A protein surface that mixes hydrophobic and charged side chains sets a binder a double problem: it must shield the nonpolar groups from water without burying a charge that has no partner. The site here is such a surface, a mostly helical patch on an Rrf2 family transcriptional regulator from candidate division WOR_3 bacterium SM23_60. The binder is a 114-residue nanobody. All structures and effects on binding are computed estimates, plausible but unmeasured.

Target sequence: MKLMTRSRYAIRALLELAKQPPGEVLSLSIIAKRQRIKPNYLEQILFRLRQANLIKGKKGPGGGFFLARDPKKIRLKDIFDSVGETTAPLQCLLGKADKYCARVTPCPMQECWHELKSELDLFFSKHTLNDMCSRKTTLKKE

Starting nanobody: QVQLQESGGGLVQAGGSLRLSCAASGSVSIILAYGWYRQAPGKQREFVAISVLKTILYAGSVKGRFTISRDNAKNTVYLQMNSLEPEDTAVYYCNVNDLLGSYWGQGTQVTVSA

Numbering runs sequentially along each chain, not by an antibody scheme. Each trial mutates the running best, initially the starting nanobody, which has no reliably predicted position on the target.

## Trial 1: binder positions 57 and 99

When L57->I/L99->I is modeled, the complex is essentially unaffected. Binder I57 lies against target P108, M109 and C112, and binder I99 against target I11, L76 and M132. These contacts bring no clear advantage, so the starting design stays.

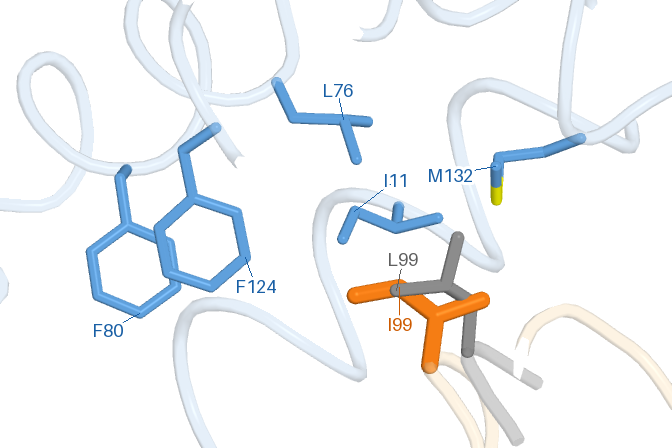
L99->I near target I11, L76 and M132, with the old side chain gray, the new one orange and target residues blue. In every panel, a dashed line is a polar contact in that particular model; some don't hold up in repeat predictions, and the text doesn't count them.

## Trial 2: binder positions 54 and 97

K54->R/N97->F is predicted to disfavor binding. One mutation keeps a positive charge in CDR2, and the other replaces a CDR3 amide with an aromatic ring. Neither design docks convincingly, so contacts cannot explain the loss.

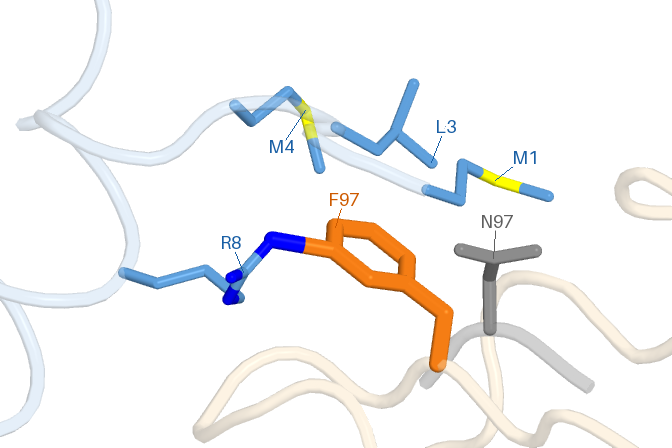
N97->F near target M1, L3, M4 and R8.

## Trial 3: binder positions 52 and 58

Compared with the running best, the binder carrying V52->I/Y58->V shows a predicted gain in affinity. A defined complex emerges, with binder I52 against target L116, while binder V58 makes no consistent contact. The extra carbon at 52 may improve packing, or removing the tyrosine may help indirectly. Both mutations are carried forward.

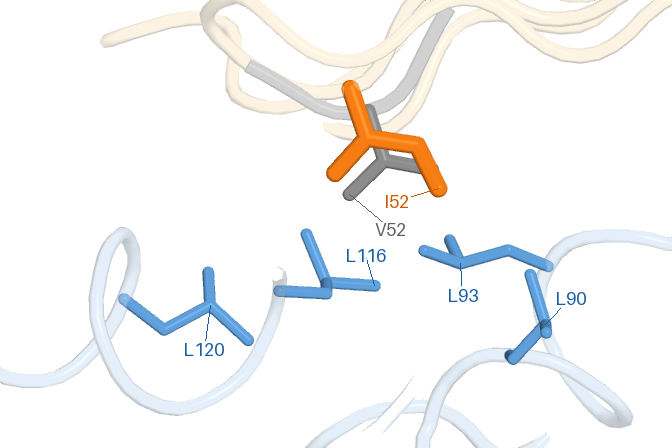
V52->I near target L90, L93, L116 and L120.

## Trial 4: binder positions 28 and 52

Modeling V28->F/I52->R strongly destabilizes the complex. In the running best, binder V28 grazes target T137 and binder I52 meets target L116, whereas the variant cannot be placed reliably. Burying a charge against leucine is a likely cost, though the phenylalanine may contribute.

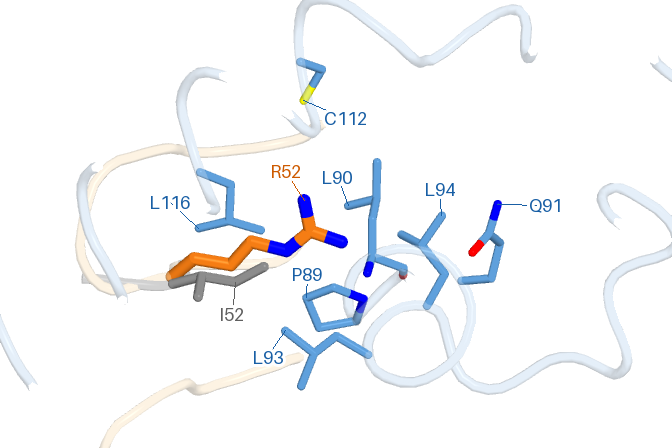
I52->R, laid onto the earlier design's pose, near target L93, C112 and L116.

## Trial 5: binder positions 27 and 57

S27->Q/L57->F has a neutral influence on predicted binding. Binder residue 27 remains without a lasting partner. Binder L57 only brushes target C112, while its replacement covers target C112, W113 and L116. A broader contact is not automatically a better one, and the pair is dropped.

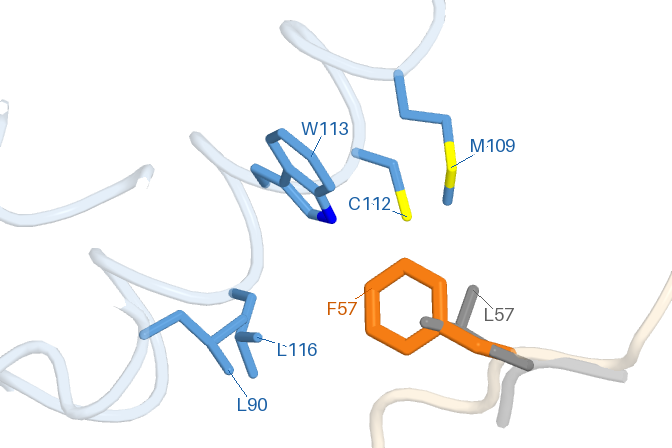
L57->F near target C112, W113 and L116.

## Trial 6: binder positions 50, 100 and 102

Against the running best, I50->L/L100->F/S102->V loses predicted affinity. Beforehand, binder L100 rests on target I11 and M132, binder S102 skims target R8, and binder I50 has no regular partner. Afterward, no dependable arrangement remains. The ring may fit poorly where leucine sat, but its effect is not isolated.

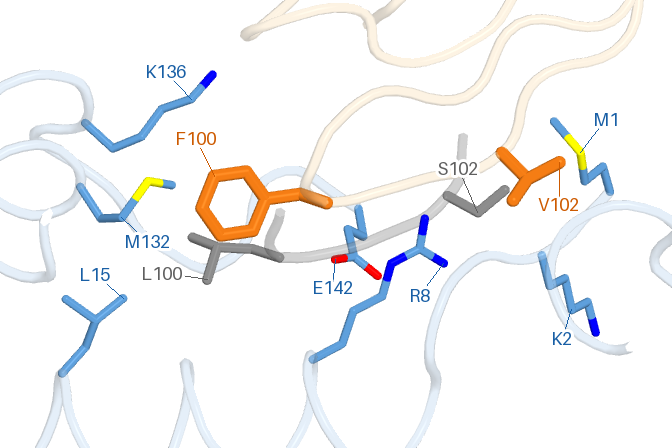
L100->F/S102->V near target R8, L15 and M132.

## Trial 7: binder positions 50 and 101

With I50->W/G101->Q, the modeled complex is destabilized. The nanobody shifts, bringing its W50 onto target M1 and L3 and its F47 onto target L93. In exchange, binder I30 leaves target M132, and the backbone hydrogen bond from binder G101 to target R8 gives way to glancing contact with target R8 and R12. The new packing apparently does not repay these losses.

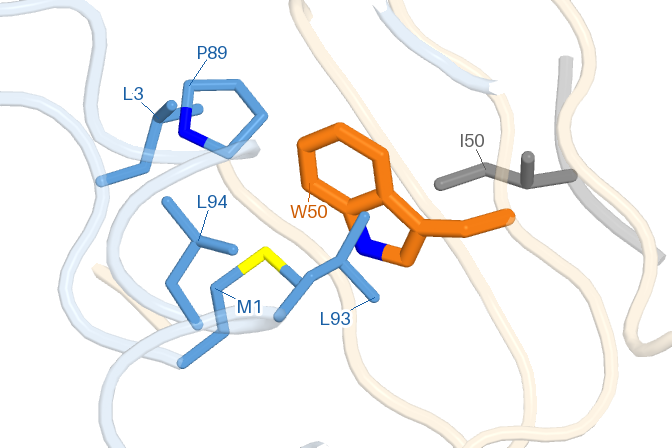
I50->W near target M1, L3 and L93.

## Trial 8: binder positions 55, 97 and 99

T55->N/N97->E/L99->Q strongly disfavors predicted binding, and the placement becomes uncertain. In the running best, binder T55 and N97 hydrogen-bond to target E119 and R8, respectively, and binder L99 lies on target L76 and M132. A polar glutamine probably suits that hydrophobic patch badly, and the hydrogen bonds may also suffer.

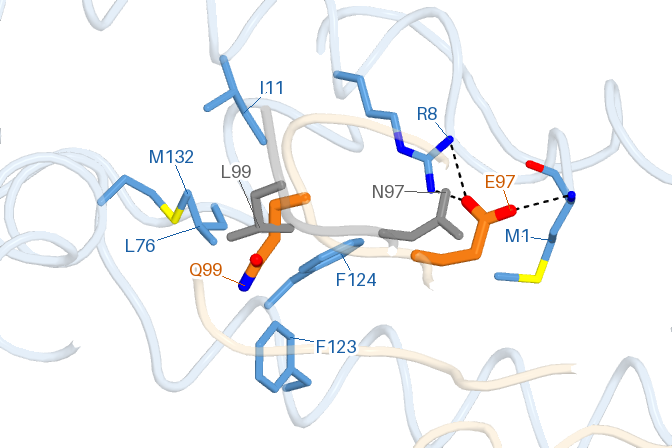
N97->E/L99->Q near target R8, L76 and M132.

## Trial 9: binder positions 27, 30 and 52

The binder carrying S27->D/I30->F/I52->L shows lower computed affinity than the running best. Its D27 forms a salt bridge with target R135, its F30 adds target H127 and D131 while leaving L139, and its L52 adds target L3. However, the nanobody moves, separating its L53 from target F123 and breaking hydrogen bonds to target E119 and R8. Local gains seem to cost more elsewhere.

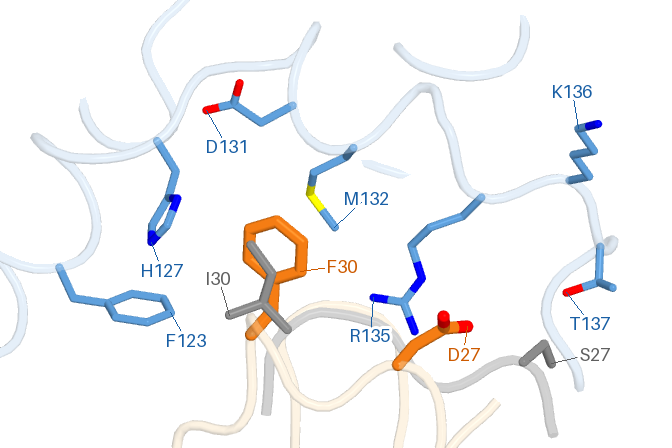
S27->D/I30->F near target F123, H127, M132 and R135.

## Trial 10: binder positions 30, 54 and 98

When I30->A/K54->H/D98->E is modeled, the complex is greatly destabilized and loses its defined geometry. Alanine probably cannot replace binder I30 across target F123, M132 and L139. Yet binder D98 has a backbone hydrogen bond to target R8, and binder K54 lightly touches target E119, so the cause may be shared.

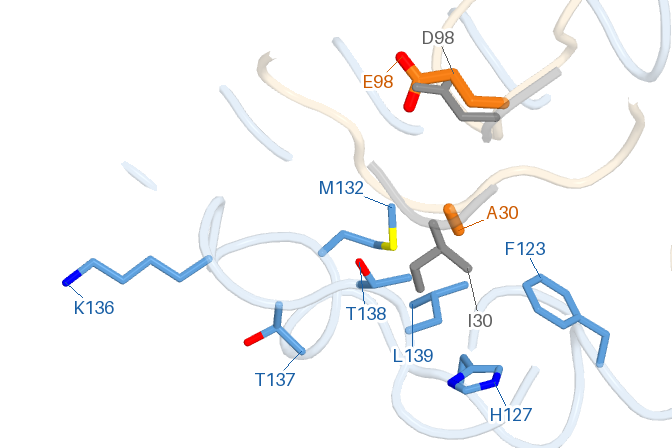
I30->A/D98->E with target F123, M132 and L139.

## Trial 11: binder positions 28, 53 and 54

V28->D/L53->Y/K54->Y is expected to disfavor binding heavily, with no trustworthy docking. Binder V28 and K54 are peripheral in the running best, but its L53 nestles against target E119, L120 and F123. Tyrosine may be too bulky for that helical surface.

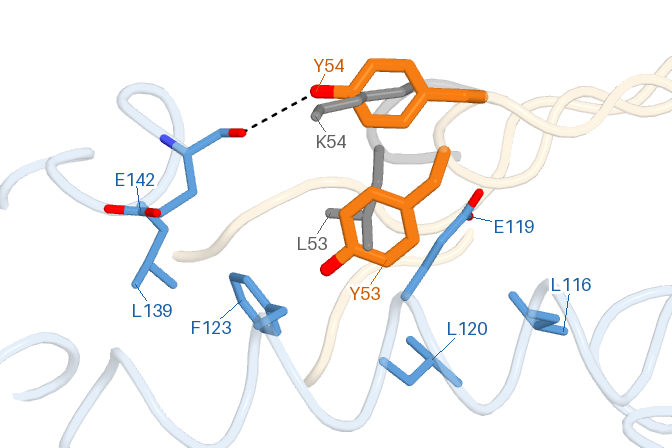
L53->Y/K54->Y near target E119, L120 and F123.

## Trial 12: binder positions 97, 99 and 102

Relative to the running best, N97->F/L99->V/S102->H gains predicted affinity. As the nanobody repositions, its residue 97 trades target M1 and a hydrogen bond to target R8 for packing against target M4, C92 and L93. Binder V99 leaves target L76, keeps target M132 and makes a backbone hydrogen bond to target R8, which binder H102 merely grazes.

The ring plausibly suits this nonpolar patch, but it also appears in the unfavorable trial 2, so any benefit likely depends on context. All three mutations are carried forward.

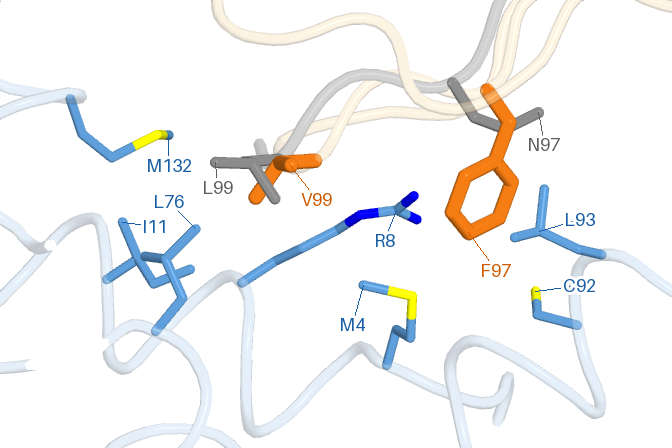
N97->F/L99->V near target M4, R8, C92, L93 and M132.

## Trial 13: binder positions 52 and 97

Modeling the reversions I52->V/F97->N sharply destabilizes the complex. In a shifted arrangement, binder N97 returns to target M1 and R8, and binder V52 retains only target L116. Both lose target L93, suggesting that covering it matters. A new contact between binder L100 and target L15 does not compensate.

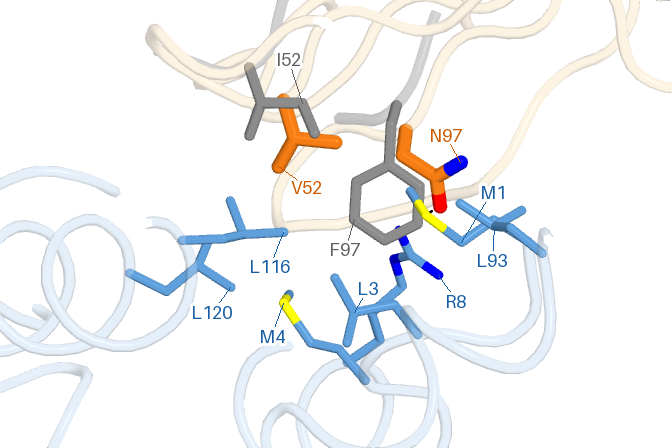
I52->V/F97->N near target M1, R8, L93 and L116.

## Trial 14: binder positions 30, 50 and 57

I30->L/I50->H/L57->F strongly disfavors modeled binding. Binder L30 adds target H127 and binder F57 adds target M109 and W113, while binder H50 has no stable partner. The accompanying shift pulls binder I52 off target L93 and binder F97 off target C92, which may explain the loss.

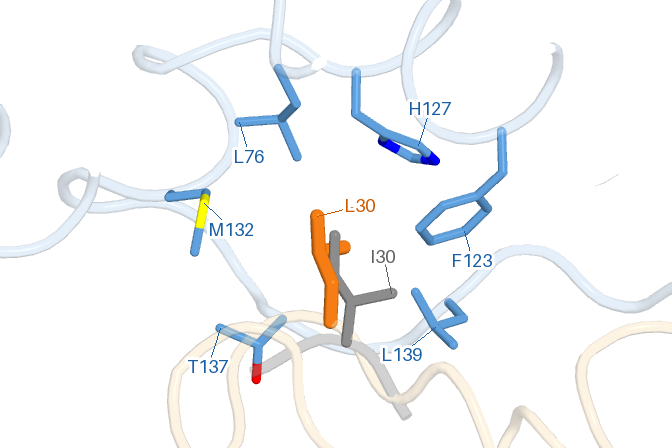
I30->L near target F123, H127 and M132.

## Trial 15: binder positions 32, 52 and 55

Compared with the running best, L32->V/I52->V/T55->R shows a gain in predicted affinity. Binder R55 still lies along target L116 and replaces threonine's hydrogen bond to target E119 with a salt bridge. Arginine's nonpolar stem and charged tip plausibly match that pair. Binder V52 holds target L93 and L116, so isoleucine is dispensable here.

Binder V32 keeps target F124 but releases F123, and binder K54 loses a backbone hydrogen bond to target E119. The nanobody also resettles, bringing its framework Y37 and R45 onto target Y100 and its F47 onto target C101. The mutations are carried forward together, with no separate credit.

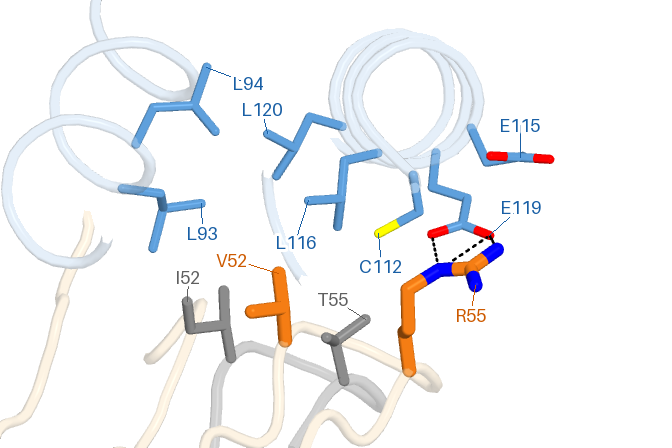
I52->V/T55->R near target L93, L116 and E119.

## Trial 16: binder positions 30, 97 and 102

With I30->V/F97->L/H102->D, the modeled complex is greatly destabilized. Binder V30 keeps the same partners, but binder L97 loses target M4, P89 and C92, touching only target M1 and L93. Binder residue 102 leaves target K96 despite its new negative charge. Binder I50 gains target L93, yet the framework contacts with target Y100 and C101 vanish, a likely part of the cost.

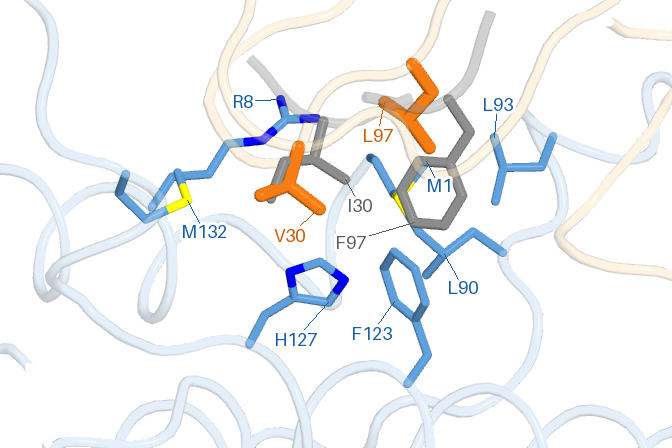
I30->V/F97->L near target M1, L93, F123 and M132.

## Trial 17: binder positions 98 and 100

D98->E/L100->F is predicted to disfavor binding strongly. Binder residue 98 loses its backbone hydrogen bond to target R8, while binder F100 makes one and lies against target I11, R12 and M132. The framework again leaves target Y100 and C101, so enlarging these CDR3 residues may displace the whole nanobody.

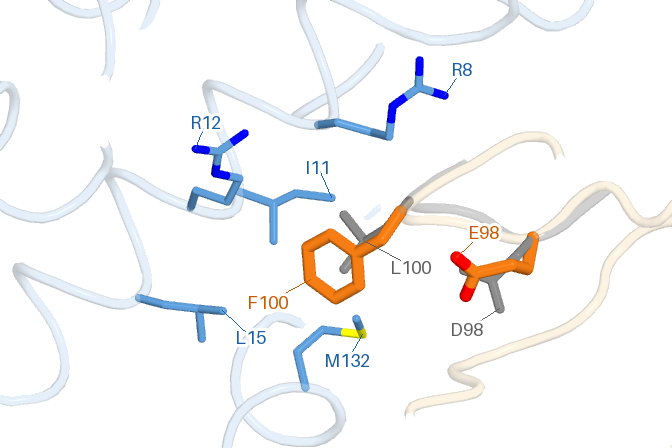
D98->E/L100->F near target R8, I11, R12 and M132.

## Trial 18: binder positions 53 and 97

The binder carrying L53->A/F97->P shows a large loss of predicted affinity and cannot be positioned with confidence. Alanine probably falls short of target E119, L120 and F123. Proline removes the aromatic ring from target M4, P89, C92 and L93, and may also distort CDR3.

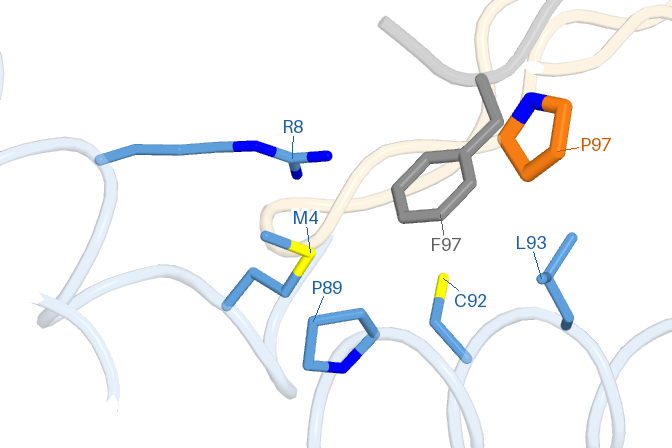
F97->P, laid onto the earlier design's pose, near target M4, P89, C92 and L93.

## The resulting design

The overall best comes from trial 15 and is predicted to bind far better than the start, with a confidently modeled interface. It carries L32->V/T55->R/Y58->V/N97->F/L99->V/S102->H, with position 52 back at valine.

Final nanobody: QVQLQESGGGLVQAGGSLRLSCAASGSVSIIVAYGWYRQAPGKQREFVAISVLKRILVAGSVKGRFTISRDNAKNTVYLQMNSLEPEDTAVYYCNVFDVLGHYWGQGTQVTVSA

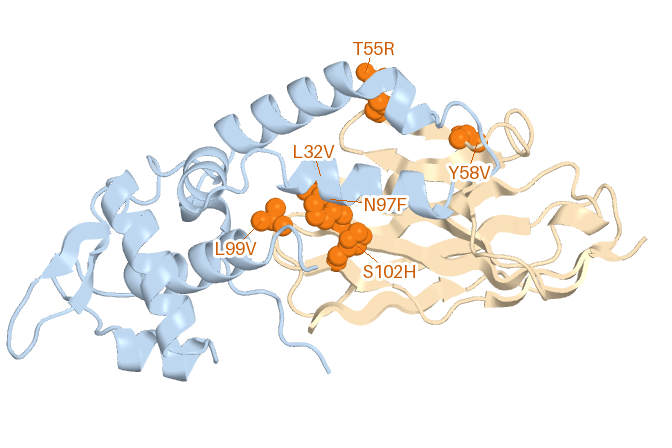
The final complex, with the target pale blue, the binder pale orange and side chains that differ from the start as orange spheres.

## What this target wants

The predictions favor a hydrophobic interface with polar anchors. An aromatic ring at binder 97 covers target M4, P89, C92 and L93. Aliphatic residues supply much of the rest: valine or isoleucine at binder 52 for target L93 and L116, leucine at binder 53 for target L120 and F123, and binder I30, V99 and L100 around target M132.

The favored anchors are CDR3 backbone hydrogen bonds to target R8 and a salt bridge from binder R55 to target E119. Framework Y37, R45 and F47 extend the interface over target Y100 and C101.

Because mutations come in groups, these preferences remain inferences. The predictions argue against charged or polar side chains at binder 52 and 99, alanine at 30 or 53, and aromatic rings at 30, 53 or 100. They also disfavor adding local contacts at the price of pulling the nanobody off its established ones.